Mutations in an antibody Fv against a putative pterin-4-alpha-carbinolamine dehydratase from Actinomycetota

Target sequence: MADLIDGGRLAAWTAGRAWAQREGGLEREWTFPDFAAALEFVNAVGGLAEAQGHHPDIHLHDWNRVGLRLRTHSAGGITDHDLELAERVDELQDRPDGAG

Starting Fv, with heavy chain (HC) and light chain (LC) each numbered sequentially: VH: QVQLVESGGGVVQPGRSLRLSCAASGFTIKDYNMHWIRQSPGKGLEWVAIIMDVGSFKYYADSVKGRFTISRDNSKNTLYLQMNSLRAEDTAVYYCAKSRQDEFQSDLVADVWGQGTTVTVSS VL: DIQMTQSPSTLSTSVGDRVTITCRASQSISNDLAWYQQKPGKAPKLLIYKASSLESGVPSRFSGSGSGTEFTLTISSLQPDDFATYYCQQYYNLFTFGQGTKLEIK

Co-folded model of the target and the binder:
């Protein structure tokens, strides 16, 4: 059973980041230049989630907006698994292939 | 005190390359969507490229796709635009710009612009 | 390809006047519209985002309205500092600027 993150540690982690704590989860929202860009991001996040074995709620909505909500259901809150996934999402890289 | 300073502009012949730099201060560049936008007397303001705050997702205007590359070096807090195969129509003042952010989400609209660097492509 | 058309292209007016500039999109952009002010030799300055939200530090005489395809920037009582060129920009599908409206002293 994964342990809930200490409240002080979680507050420190979020203070310098664009992730917000809401109702026992971490949330972040992006707006992309178009639908194709938003979908590309959704697929990239999906790949990270499959590799880690830890899955966010993914909300592609309003055609170019993507919201992520991360939490650990079995723990009833936020664990290190959620922070790790959030950090990988923040570090997600598109490989240079000569195209913009 | 957020500030952006572009450099690297100049006069070059068609077909040549230039790299523009944009030094950022007062904020951490990796946390924001960043733009290049250009302005010419004949065509006005034209968006060129964006690099997203998440990783390095990058998108380009059709007029520059395949020729220009946006990038950043987070350790130097600096944005770049590599411009290859330059054409006369690329002549413009080039601005870098920072997107605004809402409380807990990034936005696409540019709220802080640099003063620009001039690129002239002529023979 | 969303085209943004501003009108008028040039507006001659006097200090104290109420000024209205319009911007029309070729298709609906919801409220994803920004207004910028630019003075000669300077970078554009953000005035309004999301069609009607005033950027911090922008005087309250500036206001924006509209949604869908038609948008308006209003200056309620023109001040000498407001003579500039104004641009709208859509950011609904990629990014497109209007051609600008030059506001000149009469």
């Amino acid at each position: 059973m994964a342990d809930l993150i200490d409240g002080g540690r979680l507050a420190a982690w979020t203070a310098g980041r664009a992730w917000a704590q809401r109702e026992g989860g971490l949330e972040r929202e992006w707006t992309f230049p178009d639908f194709a860009a938003a979908l590309e991001f959704v697929n990239a996040v999906g790949g990270l989630a499959e590799a880690q074995g830890h899955h966010p709620d993914i909300h592609l909505h309003d055609w170019n907006r993507v919201g992520l909500r991360l939490r650990t259901h079995s723990a009833g809150g936020i664990t290190d698994h959620d922070l790790e996934l959030a950090e990988r999402v923040d570090e997600l890289q598109d490989r240079p292939d000569g195209a913009g | 005190q957020v500030q952006l300073v572009e450099s690297g502009g100049g006069v070059v012949q068609p077909g040549r390359s230039l790299r523009l730099s944009c030094a950022a201060s007062g904020f951490t560049i990796k946390d924001y969507n960043m733009h290049w936008i250009r302005q010419s007397p004949g065509k006005g303001l034209e968006w060129v490229a964006i690099i997203m705050d998440v990783g390095s997702f990058k998108y380009y205007a059709d007029s520059v796709k395949g020729r220009f590359t946006i990038s950043r070096d987070n350790s130097k807090n600096t944005l770049y635009l590599q411009m290859n195969s330059l054409r006369a129509e690329d002549t413009a003042v080039y601005y870098c710009a920072k997107s605004r952010q809402d409380e807990f989400q990034s936005d696409l609209v540019a709220d802080v612009w640099g003063q620009g660097t001039t690129v002239t492509v002529s023979s | 390809d969303i085209q943004m058309t501003q009108s008028p292209s040039t507006l001659s007016t006097s200090v104290g006047d109420r000024v209205t500039i319009t911007c029309r999109a070729s298709q609906s952009i919801s409220n994803d519209l920004a207004w910028y002010q630019q003075k000669p030799g300077k970078a554009p300055k953000l005035l309004i985002y999301k069609a009607s939200s005033l950027e911090s530090g922008v005087p309250s005489r500036f206001s924006g309205s509209g949604s869908g395809t038609e948008f308006t920037l209003t200056i309620s009582s023109l001040q000498p500092d407001d003579f500039a060129t104004y641009y709208c920009q859509q950011y609904y599908n990629l990014f497109t600027f209007g051609q600008g409206t030059k506001l000149e002293i009469k």

All structures and binding outcomes below were computed, and none was measured.

Variant 1. HC S106N in CDR-H3 was predicted to be helpful and became the running best. Ser106 had only grazed the target strand from Glu29 to Thr31, and Asn106 made no stable contact. Elsewhere, HC Ser56 gained a hydrogen bond to the target's Gln93 backbone, HC Leu108 reached target Pro33, HC Phe104 moved from target Ala20 toward Gly16, and HC Val54 left target Val89. Any benefit was therefore probably indirect.

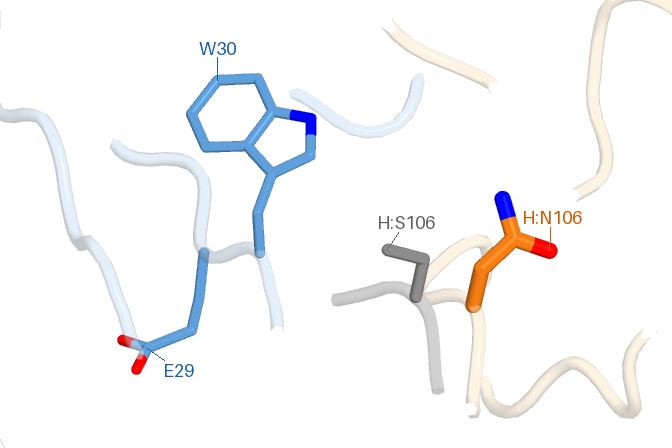
HC S106N near target Glu29 and Trp30, with the old side chain gray, the new one orange and target residues blue. These views use one predicted model apiece and draw its polar contacts as dashes; the description keeps to bonds found in a majority of the models.

Variant 2. HC G55Y in CDR-H2 was expected to reduce affinity sharply. Gly55 had formed a backbone-to-backbone hydrogen bond with target Leu92, whereas the variant could not be placed reliably. So close an approach may leave no room for a ring.

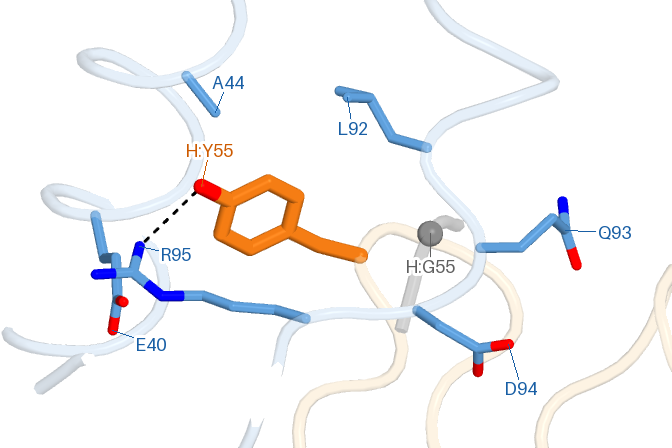
HC G55Y beside target Leu92, Gln93, Asp94 and Arg95.

Variant 3. HC D53E in CDR-H2 was predicted to be harmless but offered no gain, and was not kept. Glu53 preserved the salt bridge from Asp53 to target Arg28, although HC Ser56 lost its hydrogen bond to target Gln93. The site apparently tolerated a longer acid.

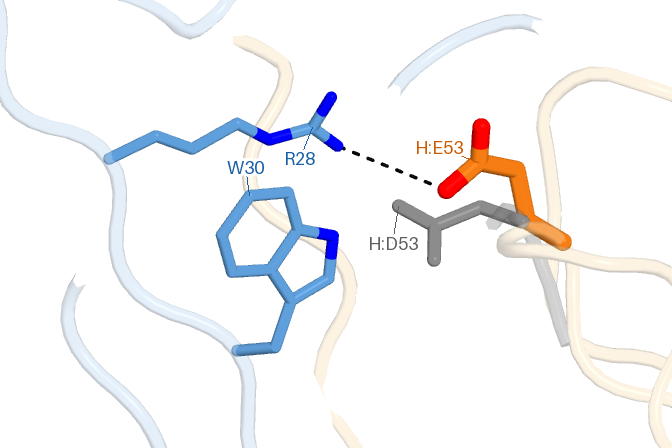
HC D53E with target Arg28 and Trp30.

Variant 4. HC D53N was predicted to be harmful, and its binding geometry was uncertain. Asparagine is nearly the size of aspartate but, being neutral, cannot form the salt bridge to target Arg28. Together with the glutamate result, this suggested that charge mattered more than length.

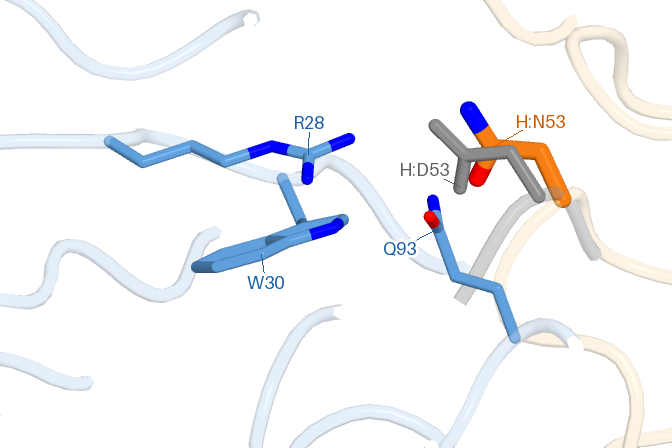
HC D53N with target Arg28, Trp30 and Gln93.

Variant 5. HC D53Y with HC L108G was expected to reduce affinity greatly, and yielded no dependable model of the complex. Tyrosine removed the charge facing target Arg28, while glycine removed the CDR-H3 side chain that had rested on target Thr31, Phe32 and Pro33. Either loss could have contributed.

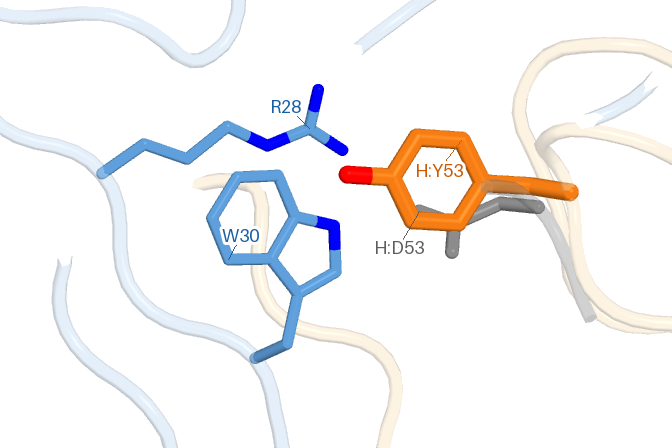
HC D53Y, overlaid on the earlier design's pose, with target Arg28 and Trp30.

Variant 6. Combining HC F57I and HC F104Q was predicted to be very harmful. Phe57 in CDR-H2 had lain against target Glu40, Phe41 and Leu92, and Phe104 in CDR-H3 against the target loop from Gly16 to Ala18. The variant's placement was unresolved. Losing broad aromatic surfaces was a plausible cause, but the mutations' effects could not be separated.

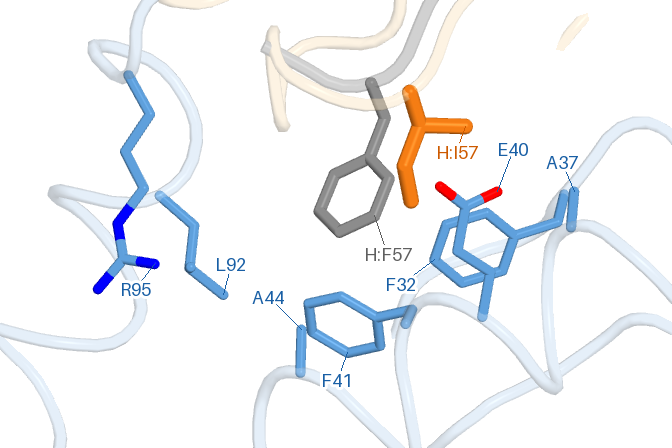
HC F57I among target Glu40, Phe41, Ala44 and Leu92.

Variant 7. For HC G55L, the expectation was reduced affinity. No reliable structure showed whether the backbone hydrogen bond to target Leu92 survived. Leucine cost less than the larger tyrosine, consistent with crowding, although the loop may also need a backbone conformation that glycine adopts most easily.

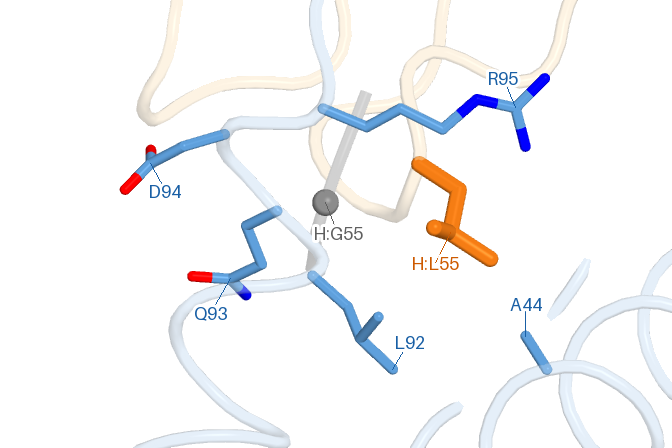
HC G55L near target Ala44, Leu92 and Gln93.

Variant 8. HC D53H was predicted to be strongly harmful and left the binding mode undetermined. Histidine offers target Arg28 no negative charge, and its bulky ring may explain why it fared worse than asparagine.

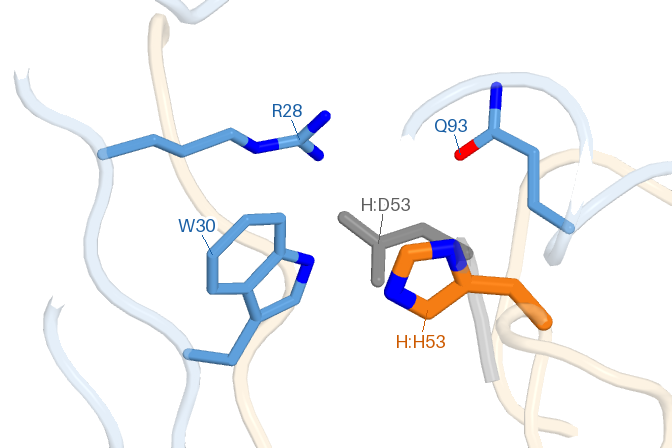
HC D53H with target Arg28, Trp30 and Gln93.

Variant 9. HC L108R with LC L94V in CDR-L3 was expected to cause a large drop in affinity. HC Leu108 had covered target Thr31 to Pro33, and LC Leu94 had hydrogen-bonded to Pro33, backbone to backbone. A charge on this largely nonpolar patch, or a β-branched residue at that bond, might have been disruptive, but the modelled complex was too uncertain to tell.

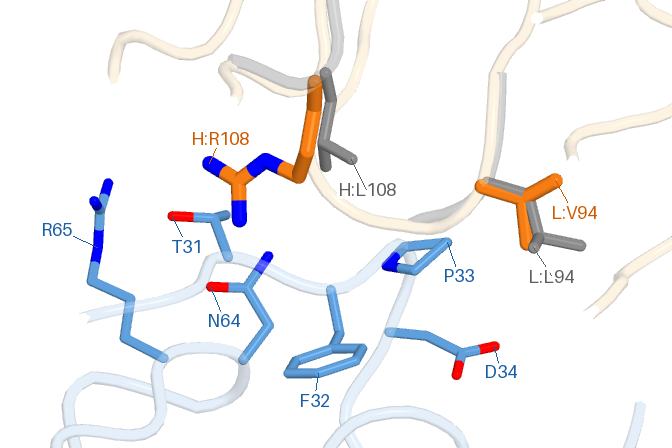
HC L108R and LC L94V, overlaid on the earlier design's pose, near target Thr31, Phe32, Pro33 and Asp34.

Variant 10. HC D53S with LC Y92E was predicted to be highly harmful, and no trustworthy arrangement emerged. Serine gave up the salt bridge to target Arg28, and glutamate replaced a CDR-L3 ring that had leaned against target Trp63. The importance of LC Tyr92 alone remained unknown.

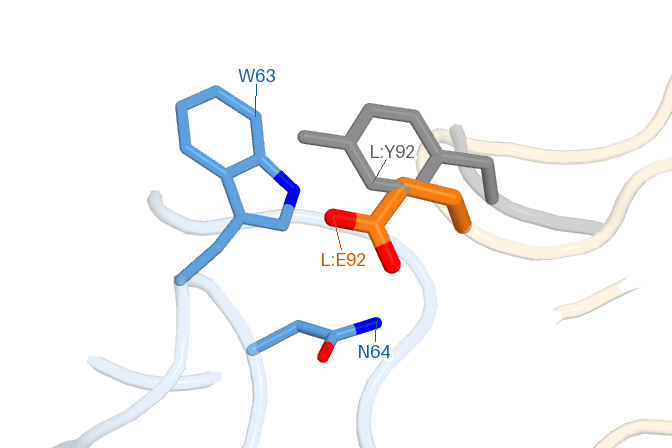
LC Y92E beside target Trp63 and Asn64.

Variant 11. LC L94Y was expected to enhance affinity and joined HC S106N in the running best. Tyr94 kept the backbone hydrogen bond to target Pro33 and added packing against Pro33 and Asp34, while HC Leu108 and LC Phe95 lost touch with Pro33. Aromatic rings pair well with proline, which may have outweighed those losses.

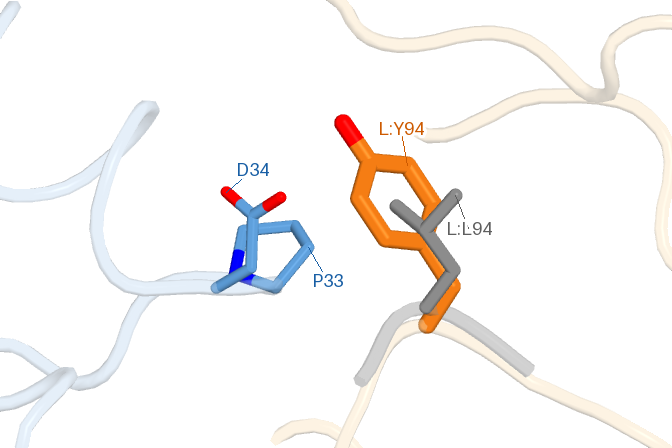
LC L94Y with target Pro33 and Asp34.

Variant 12. HC Y59E in CDR-H2 was predicted to be severely harmful. Tyr59 had contacted target Pro33 and Ala37 and hydrogen-bonded to Glu40 on the target helix. Glu59 instead put a negative charge close to Glu40, so repulsion probably compounded the lost packing.

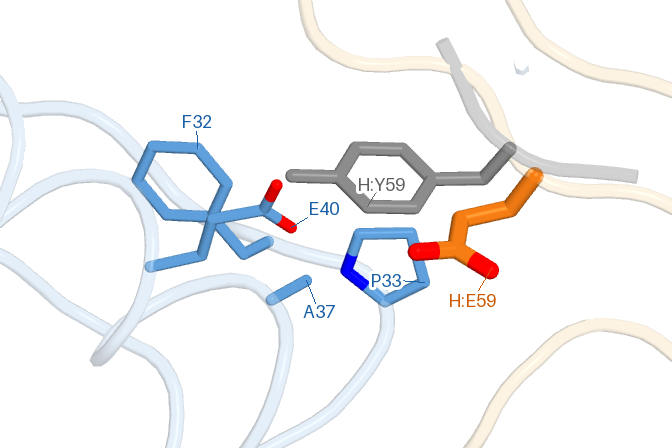
HC Y59E near target Pro33, Ala37 and Glu40.

Variant 13. LC N93L in CDR-L3 was expected to leave affinity about unchanged and was not retained. Like Asn93, Leu93 sat against target Trp63, and it also reached target Asp34. Nonpolar contact with an acidic residue presumably added little.

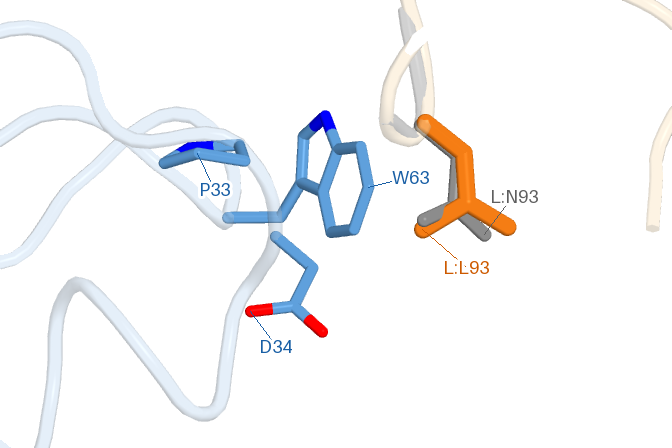
LC N93L with target Pro33, Asp34 and Trp63.

Variant 14. HC F57R with HC F104I was expected to reduce affinity substantially. Arg57 formed a salt bridge to target Glu40 and touched Asp94, but gave up the ring's packing with target Phe41 and Leu92. Ile104 only brushed the target around Ala18, where Phe104 had packed. The binder shifted, and HC Tyr59 lost its hydrogen bond to target Glu40. The new salt bridge evidently did not compensate, though neither mutation could be blamed alone.

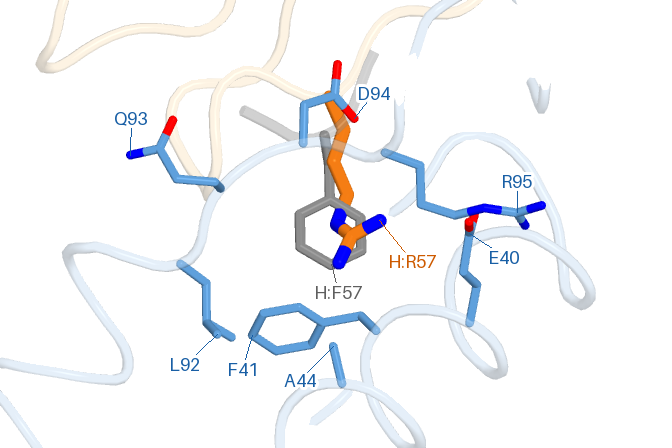
HC F57R among target Glu40, Phe41, Leu92 and Asp94.

Variant 15. HC S56A in CDR-H2, together with LC N93Q, was predicted to be helpful, and both entered the running best. HC Ala56 kept serine's backbone hydrogen bond to target Leu92, added one to target Gln93, and nestled against both residues. LC Gln93 maintained asparagine's contact with target Trp63, while HC Val54 lost contact with target Trp30. A closer fit at HC position 56 was a plausible explanation, but neither mutation was tested alone.

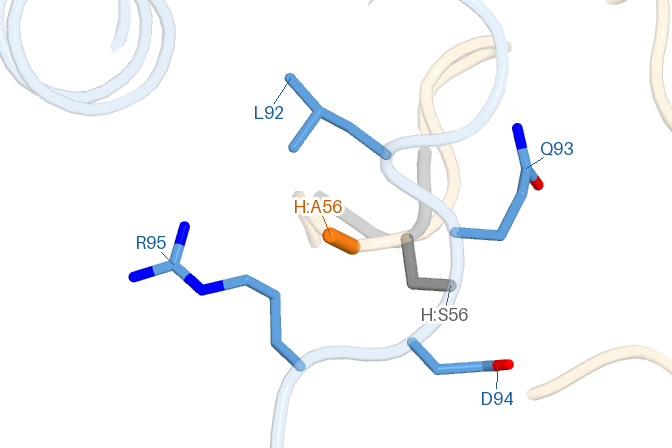
HC S56A beside target Leu92, Gln93, Asp94 and Arg95.

Variant 16. HC D31T with HC Q105V was predicted to be harmless, without benefit, and the running best stood. Neither residue at CDR-H1 position 31 engaged the target steadily. In CDR-H3, Val105 lost glutamine's hydrogen bonds to the backbone of target Ala18 and Glu29, merely skimming Glu29. HC Val54 regained target Trp30, and HC Ala56 lost its packing with target Gln93. The lost bonds were apparently dispensable or offset.

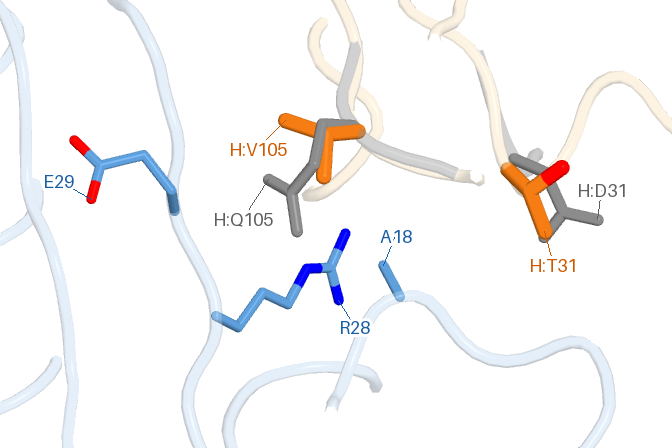
HC Q105V and HC D31T, with target Ala18, Arg28 and Glu29.

The best design overall was variant 15, carrying HC S106N, HC S56A, LC L94Y and LC N93Q. Its predicted binding was much better than that of the starting Fv, and its interface was modelled with moderate confidence.

Final sequence: VH: QVQLVESGGGVVQPGRSLRLSCAASGFTIKDYNMHWIRQSPGKGLEWVAIIMDVGAFKYYADSVKGRFTISRDNSKNTLYLQMNSLRAEDTAVYYCAKSRQDEFQNDLVADVWGQGTTVTVSS VL: DIQMTQSPSTLSTSVGDRVTITCRASQSISNDLAWYQQKPGKAPKLLIYKASSLESGVPSRFSGSGSGTEFTLTISSLQPDDFATYYCQQYYQYFTFGQGTKLEIK

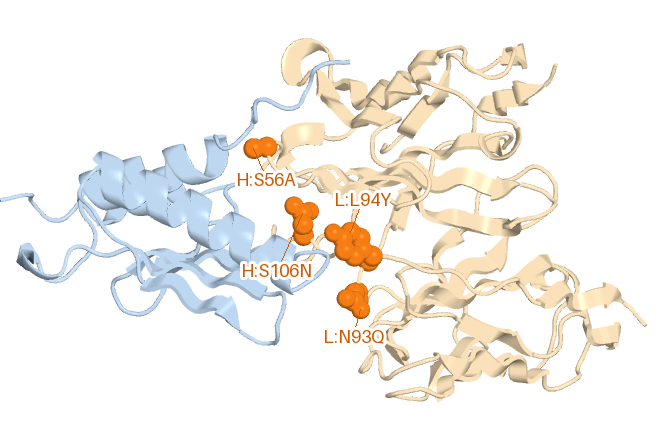
The final complex, with the target pale blue, the binder pale orange and side chains that differ from the start as orange spheres.

For this target, the predictions favored an interface led by CDR-H2: an acid at HC 53 facing target Arg28, glycine at HC 55 against the target's Leu92 backbone, and tyrosine at HC 59 bonded to target Glu40. Around target Pro33, they favored tyrosine at LC 94. Asparagine at HC 106 was preferred despite making no stable contact.

Evidence from paired mutations was less direct. It supported alanine at HC 56, phenylalanine at HC 57 against target Phe41 and Leu92, phenylalanine at HC 104 over target Gly16 to Ala18, leucine at HC 108 on target Thr31 and Phe32, and tyrosine at LC 92 beside target Trp63. LC 93, HC 31 and HC 105 appeared more permissive.

The predictions argued against losing the charge at HC 53, adding bulk at HC 55, placing an acid next to target Glu40 and, more tentatively, trading aromatic or aliphatic packing for charged side chains.